Interviewer: The target is tRNA 2-thiouridine synthesizing protein A from Actinomycetes, possibly just one domain: MERLPDGAHLLRGGDLGCARLLVLLRQEAKQLPEGAVVHLETSDPIAPIDLPAWCRITGHGYLGPVEDEGVPRYGVRLSPVAKATDPQFPWRVVG

The starting binder is a nanobody, numbered sequentially along its chain: DVQLQASGGGSVQAGGSLRLSCVASQNLREFPLMGWYRQVPGSQRERVALITSGGTDYAGSVEGRFTISRDNAKNSIYLQMNNLKPEDSAVYYCRADDWGAYWGQGTQVTVSS

Co-folded model of the target and the binder:
């Protein structure tokens, strides 16, 4: 996961859709400090629709659209008290 | 693959009610995400209501007026829409899938003032 100059972490989705990007985020977030800010880069048009709801359901913070380099990016603040999600199903809350 | 059939749309005067139904071809118990979205031509698709294992979530514009529910025995989800407003007019789509955009066929809701 790439570190940005402002201290945020960039997760490039490439061709991944939003749900698959959230699976990847779960895995990559294990390496991040508590309260880390992640910029999710994806062209999936569902991302700005679903990410606010996903953050609300899990307890992470949605920061909205952030500055990008041509492919949209959306900010998420990881919360140490957020509910864990299933390794394969990002909308399935566990534990 | 999930196949979805949305129904229950129609025309109603402002203040009226409609109940949308969505029947799935597969056991809905297997999908951690179910929901309703809507779209007006020329606009982005809008989230209306979601039901997940972590709870329900509503768009602010419909909170208190719309209720999403799930009946796993009937492989169905529902959207009860009360106190309808002209701005609720849209094609409504149901969704059941974490991994792909398997959208049901839309059902038109038209609210007259």
């Amino acid at each position: 996961m790439e570190r940005l100059p402002d201290g945020a972490h960039l997760l490039r989705g490439g061709d991944l859709g939003c749900a698959r990007l959230l699976v990847l985020l779960r895995q990559e977030a294990k390496q991040l400090p508590e309260g880390a800010v992640v910029h999710l880069e994806t062209s999936d048009p569902i991302a700005p629709i679903d990410l606010p709801a996903w953050c609300r359901i899990t307890g992470h913070g949605y920061l909205g659209p952030v500055e990008d380099e041509g492919v949209p990016r959306y900010g998420v603040r990881l919360s140490p008290v957020a509910k864990a999600t299933d390794p394969q199903f990002p909308w399935r809350v566990v534990g | 693959d999930v196949q979805l059939q949305a129904s229950g749309g129609g025309s109603v005067q402002a203040g009226g009610s409609l109940r949308l139904s969505c029947v799935a071809s597969q056991n809905l118990r297997e999908f951690p995400l179910m929901g309703w979205y809507r779209q007006v031509p020329g606009s982005q698709r809008e989230r209306v209501a979601l039901i997940t294992s972590g709870g329900t979530d509503y768009a602010g514009s419909v909170e208190g007026r719309f209720t999403i529910s799930r009946d796993n025995a009937k492989n169905s989800i529902y959207l009860q829409m009360n106190n309808l407003k002209p701005e609720d007019s849209a094609v409504y789509y149901c969704r059941a899938d974490d991994w792909g955009a398997y959208w049901g066929q839309g059902t038109q809701v038209t609210v007259s003032s």

Where is the site?

Designer: It spans target helix residues around A19, D50 and R56, and loop residues including I46 and F89 through V93. Every structure and binding verdict here is computed, not measured.

Interviewer: Round one changes the binder's P32, which rests on target F89, W91 and R92, and L33 and D98, which also contact W91. Do P32M, L33F and D98W sacrifice binding strength?

Designer: Yes, predicted strength falls, and no reliable pose emerges. Three larger side chains may crowd W91.

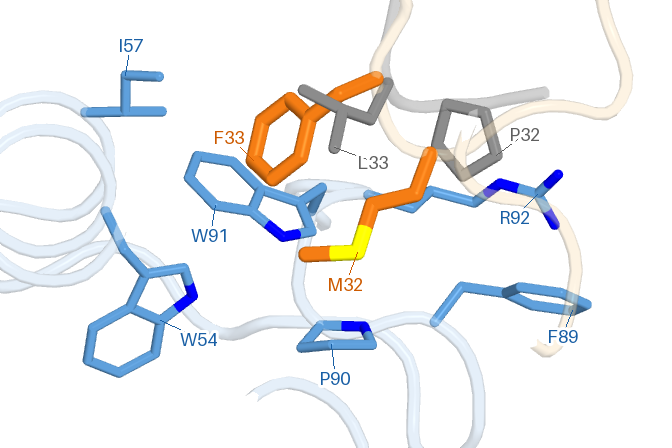
P32M and L33F on the earlier pose near target F89, W91 and R92, with old side chains gray, new ones orange and target residues blue. In every panel, a dashed line is a polar contact in that particular model; the discussion ignores those that don't recur across predictions.

Interviewer: Rank L33W, S53N and D57E against the running best. Binder L33 touches target W91, S53 hydrogen-bonds to V93's backbone, and D57 salt-bridges R56.

Designer: The running best is predicted to bind more strongly. The variant's placement is uncertain; tryptophan may be too bulky beside W91.

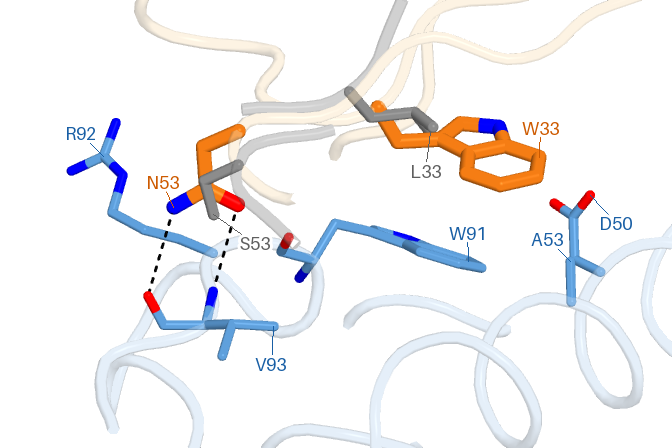
L33W and S53N near target W91, R92 and V93.

Interviewer: Do L33S, S53G, G54M and R95K improve binding? Besides those first two contacts, binder G54 grazes target I57, K83 and V93, and R95 salt-bridges D50.

Designer: No, predicted binding is far worse, with no dependable pose. Lysine keeps the charge but may not reproduce arginine's geometry, and serine offers little packing.

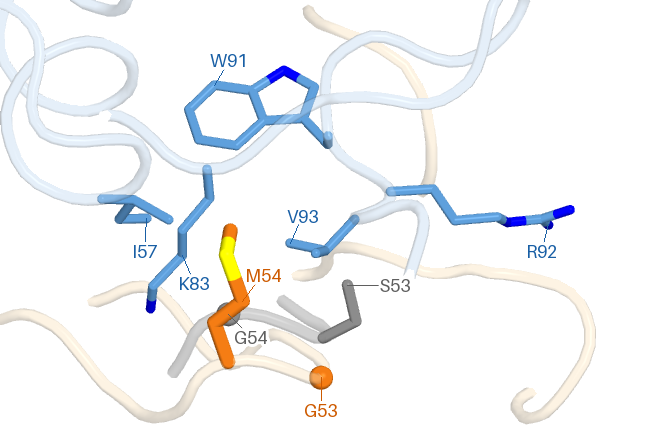
G54M and S53G near target I57, K83 and V93.

Interviewer: Tell me whether P32G, L50Y and S53R affect binding. In the binder, P32 and CDR2's L50 lie against target W91, and S53 bonds to V93.

Designer: They seem to: predicted binding weakens and the pose is unresolved. Glycine may loosen CDR1, and the new arginine could repel target R92.

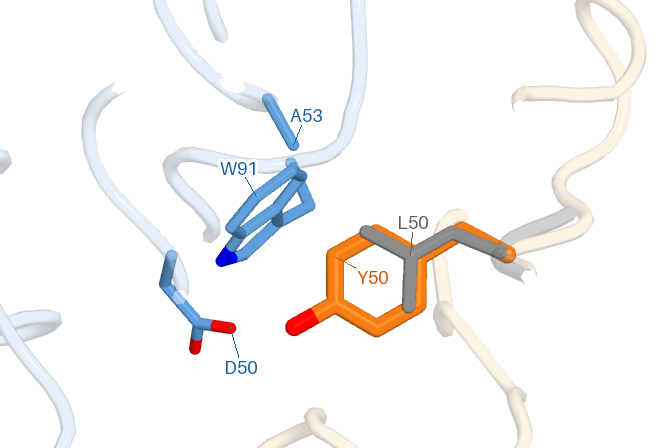
L50Y on the earlier pose near target D50, A53 and W91.

Interviewer: Do P32D, L33M, S53Q and A101S sacrifice strength? The first three meet the target's W91 loop; binder A101 has no steady contact.

Designer: No, predicted strength improves, and all four carry forward. Binder D32 salt-bridges target R92 and hydrogen-bonds to the W91 and R92 backbone. M33 still covers W91, while Q53 leans on R92. The aspartate's polar contacts plausibly help, though no change is isolated.

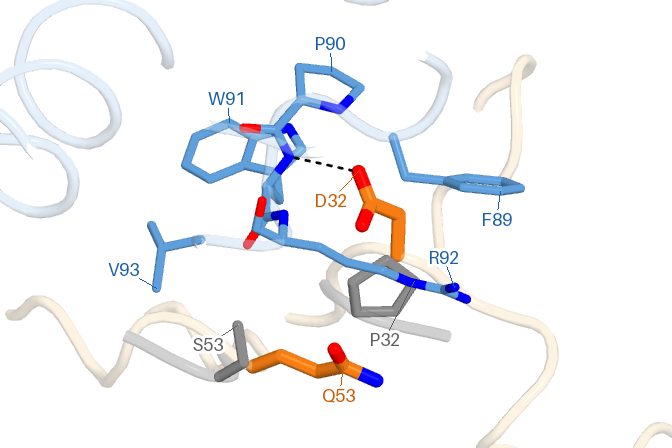
P32D and S53Q near target F89, W91 and R92.

Interviewer: Rank E30S, D97S and W99G against that running best. Binder E30 has no steady contact, D97 brushes target A19, and W99 lies against R20 and Q88.

Designer: The variant appears stronger in the prediction and becomes the running best. Binder S30, S97 and G99 only skim the target. Framework Y37 gains target I46, while binder D32's backbone bond and Q53's packing with R92 lapse. Shedding bulk may let the binder settle differently.

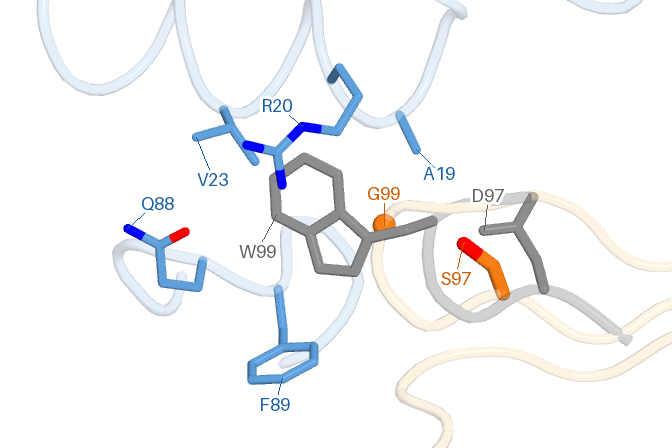
W99G and D97S near target A19, R20 and Q88.

Interviewer: Do L50Y, T52P and D98E improve binding? Binder L50 and T52 sit against target W91; D98 now just grazes F89.

Designer: No, modelled binding is much worse. Binder Y50 hydrogen-bonds to target D50 and contacts A53 and W91, but P52 hardly reaches W91, and binder D57 loses target A53. Proline may distort CDR2.

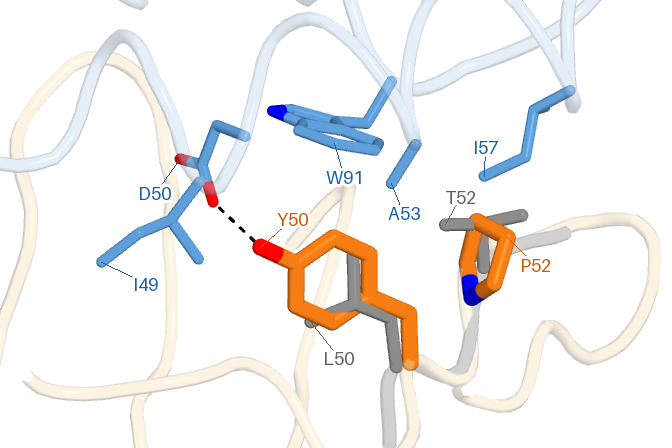
L50Y and T52P near target D50, A53 and W91.

Interviewer: Tell me whether D32N, L50N, Q53E and S97M matter. Binder D32 bonds to target W91's backbone, L50 contacts W91, Q53 skims R92 and V93, and S97 brushes A19.

Designer: They seem to: predicted binding weakens sharply, leaving no trustworthy pose. The asparagines remove a charge near target R92 and a hydrophobic contact with W91; either could hurt.

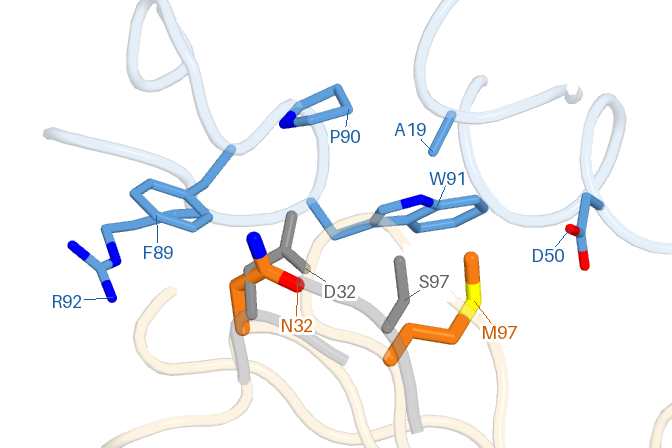
D32N and S97M near target A19, W91 and R92.

Interviewer: Do M33F, T52I and G99D sacrifice strength? Binder M33 and T52 touch target W91; G99 grazes A19 and R20.

Designer: Yes, a great deal in the prediction. Binder F33 keeps target W91 and D99 meets R20, but I52 trades W91 for target I57, and D32's backbone bond disappears. Extra bulk may shift the binder off that loop.

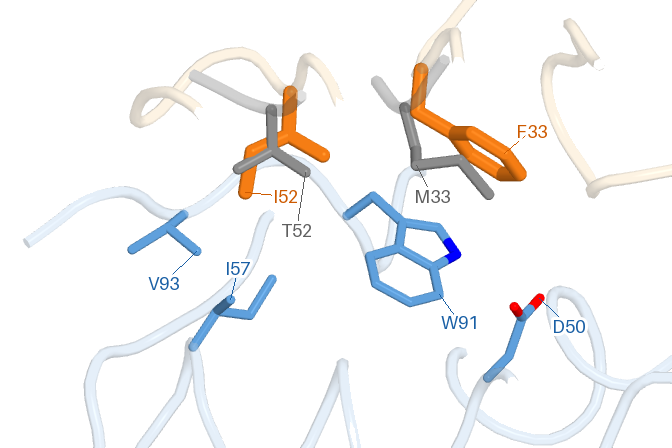
T52I and M33F near target I57 and W91.

Interviewer: Rank L50V, R95Y and G99D against the running best. Binder L50 contacts target W91, R95 pairs with D50, and G99 skims A19 and R20.

Designer: The running best is predicted far stronger, and the variant has no settled pose. Tyrosine cannot supply the salt bridge, and valine may fall short of W91.

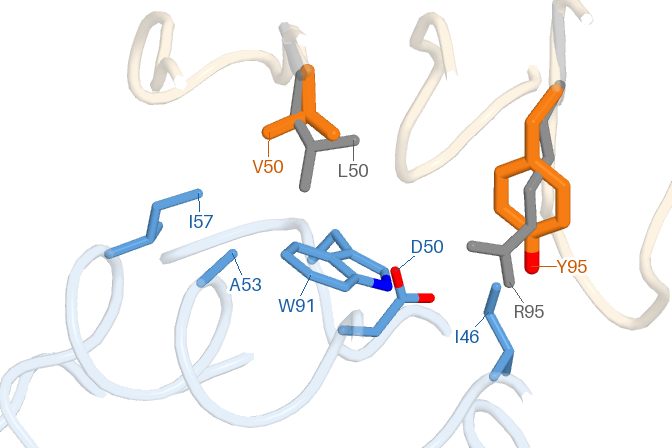
R95Y and L50V on the earlier pose near target I46, D50 and W91.

Interviewer: Do D32K, T52A, G54S and D98E improve binding? Binder D32 and T52 engage target W91, G54 brushes K83 and V93, and D98 grazes F89.

Designer: No, predicted binding drops steeply, without a credible pose. Lysine puts a positive charge near target R92, one possible cause.

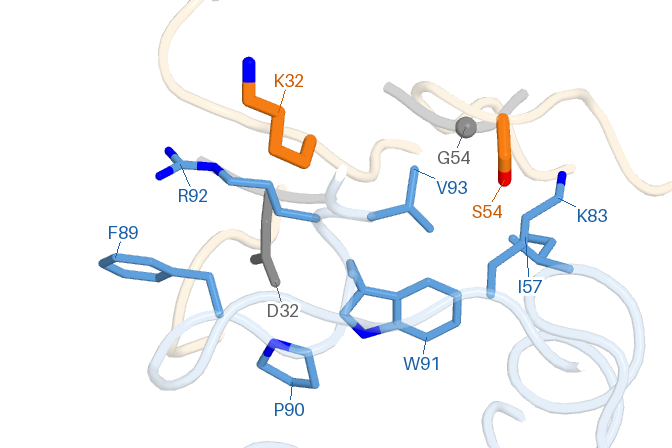
D32K and G54S near target K83, W91 and R92.

Interviewer: Tell me whether D32I, T52I and G54E affect binding, starting from those same contacts.

Designer: They seem to: predicted binding weakens greatly, and placement is unclear. Isoleucine side chains cannot hydrogen-bond, so binder position 32 presumably loses its hold on the target backbone.

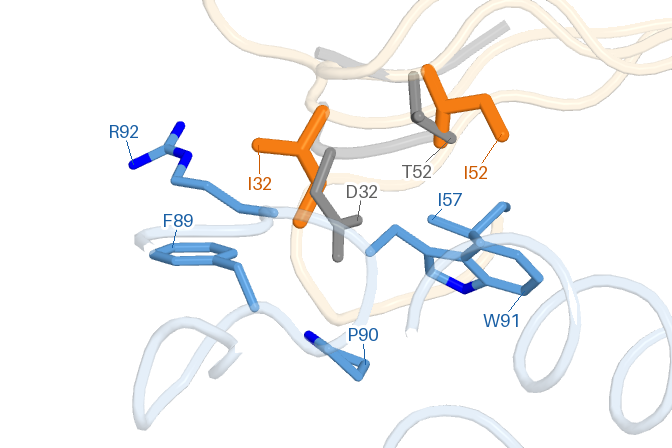
D32I and T52I near target I57, W91 and R92.

Interviewer: Do F31I, D32F and T52V sacrifice strength? Binder F31 grazes target R92, D32 bonds to W91's backbone, and T52 lies against W91.

Designer: Yes, predicted strength declines. Binder I31 has no steady contact, F32 covers target F89, W91 and R92 without the hydrogen bond, and V52 swaps W91 for target I57. Packing alone may not replace the polar contact.

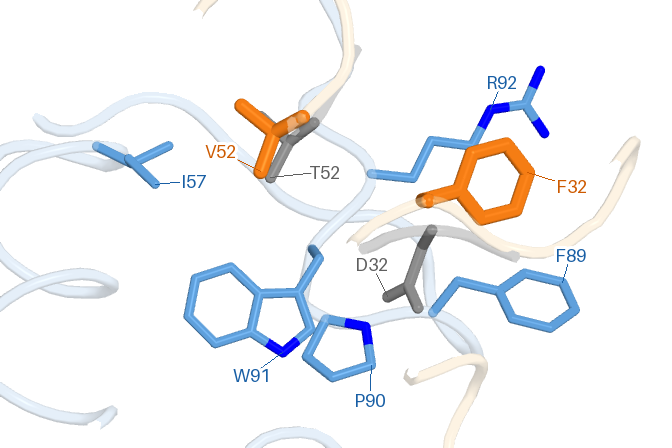
D32F and T52V near target I57, F89, W91 and R92.

Interviewer: Rank R29F, T56I and G100Y against the running best. Binder R29 brushes target R92; T56 and G100 have no steady contacts.

Designer: The variant appears far stronger in the prediction, so all three stay. Their own contacts don't explain it, being essentially unchanged. Elsewhere, binder Q53 gains hydrogen bonds to target R92 and W91's backbone, and T52 adds target I57. Removing a positive charge near R92, or reshaping the binder's loops, might be responsible.

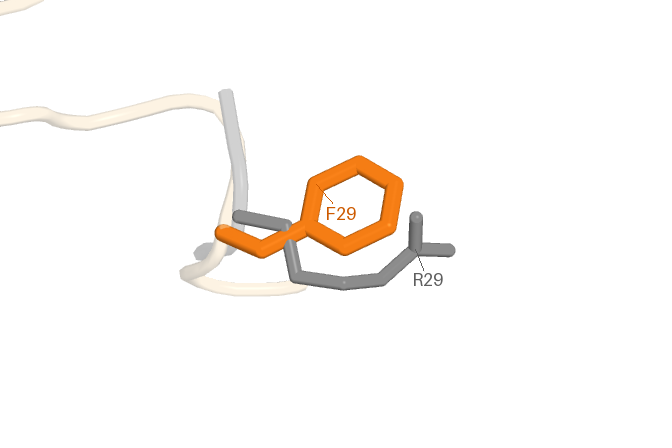
R29F, with no target residue close enough to be drawn.

Interviewer: Do G55P, D57K and R95L improve binding? Binder G55 skims target I57, D57 salt-bridges R56, and R95 salt-bridges D50 and contacts I46.

Designer: No, predicted binding is far worse, with no convincing pose. Both salt bridges become impossible, and lysine probably repels target R56.

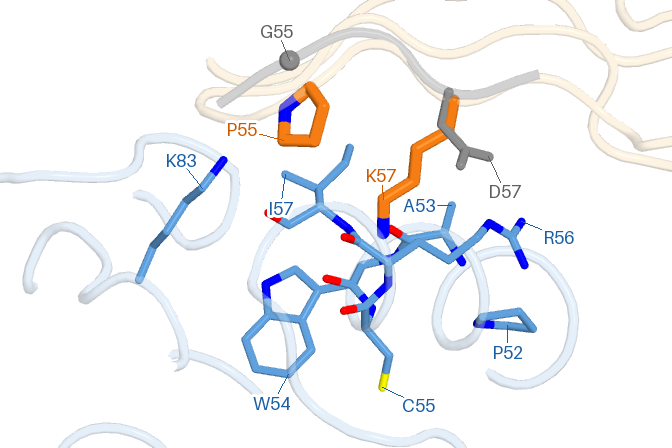
D57K and G55P on the earlier pose near target A53, R56 and I57.

Interviewer: Tell me whether F29S, D32G and Q53D affect binding. Binder F29 grazes target R92, D32 holds F89 and W91, and Q53 hydrogen-bonds to W91, R92 and V93.

Designer: They seem to: predicted binding weakens drastically. Binder G32 hardly reaches the loop, D53 has no steady contact, and G54's backbone bond to target W91 goes. A new backbone bond from binder S30 to target R92 apparently cannot compensate.

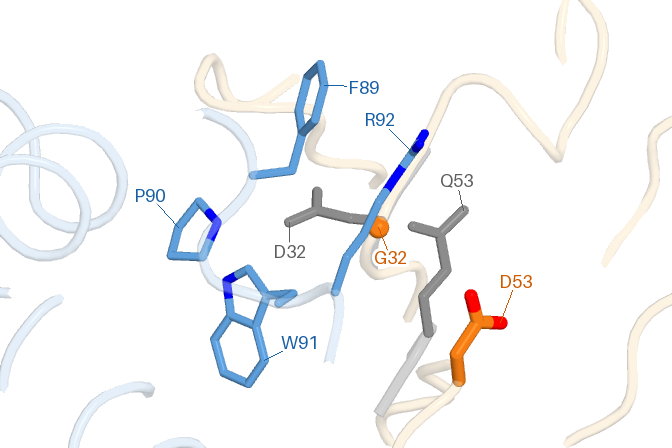
D32G and Q53D near target F89, W91 and R92.

Interviewer: Which design is best overall?

Designer: The one from round fourteen, predicted to bind far better than the start, with a confidently modelled interface: DVQLQASGGGSVQAGGSLRLSCVASQNLFSFDMMGWYRQVPGSQRERVALITQGGIDYAGSVEGRFTISRDNAKNSIYLQMNNLKPEDSAVYYCRASDGYSYWGQGTQVTVSS

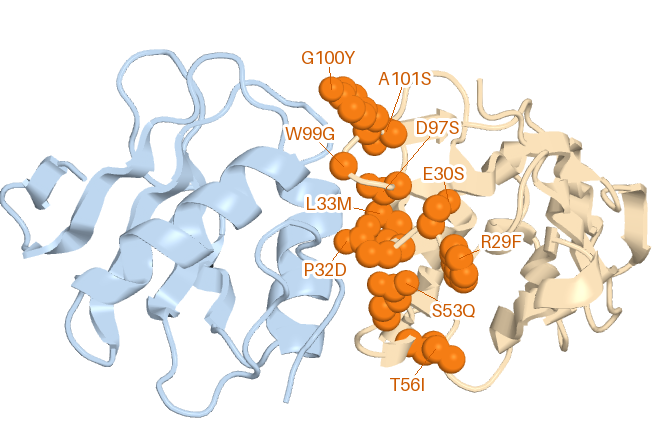
The whole final complex, target pale blue and binder pale orange, with side chains that differ from the start as orange spheres.

Interviewer: What does this target want from a binder?

Designer: The predictions favor surrounding target W91 with moderately sized side chains, binder M33, L50 and T52, while binder D32, Q53 and G54 hydrogen-bond to that loop's backbone. They favor complementary charges on the helix, binder D57 against target R56 and binder R95 against target D50, with framework Y37 and W103 covering target I46.

Since changes always came in groups, individual preferences remain inferences. Still, the predictions argue against aromatics at binder position 33, positive charge near target R92, disturbing either salt bridge, or replacing binder D32, L50 or T52.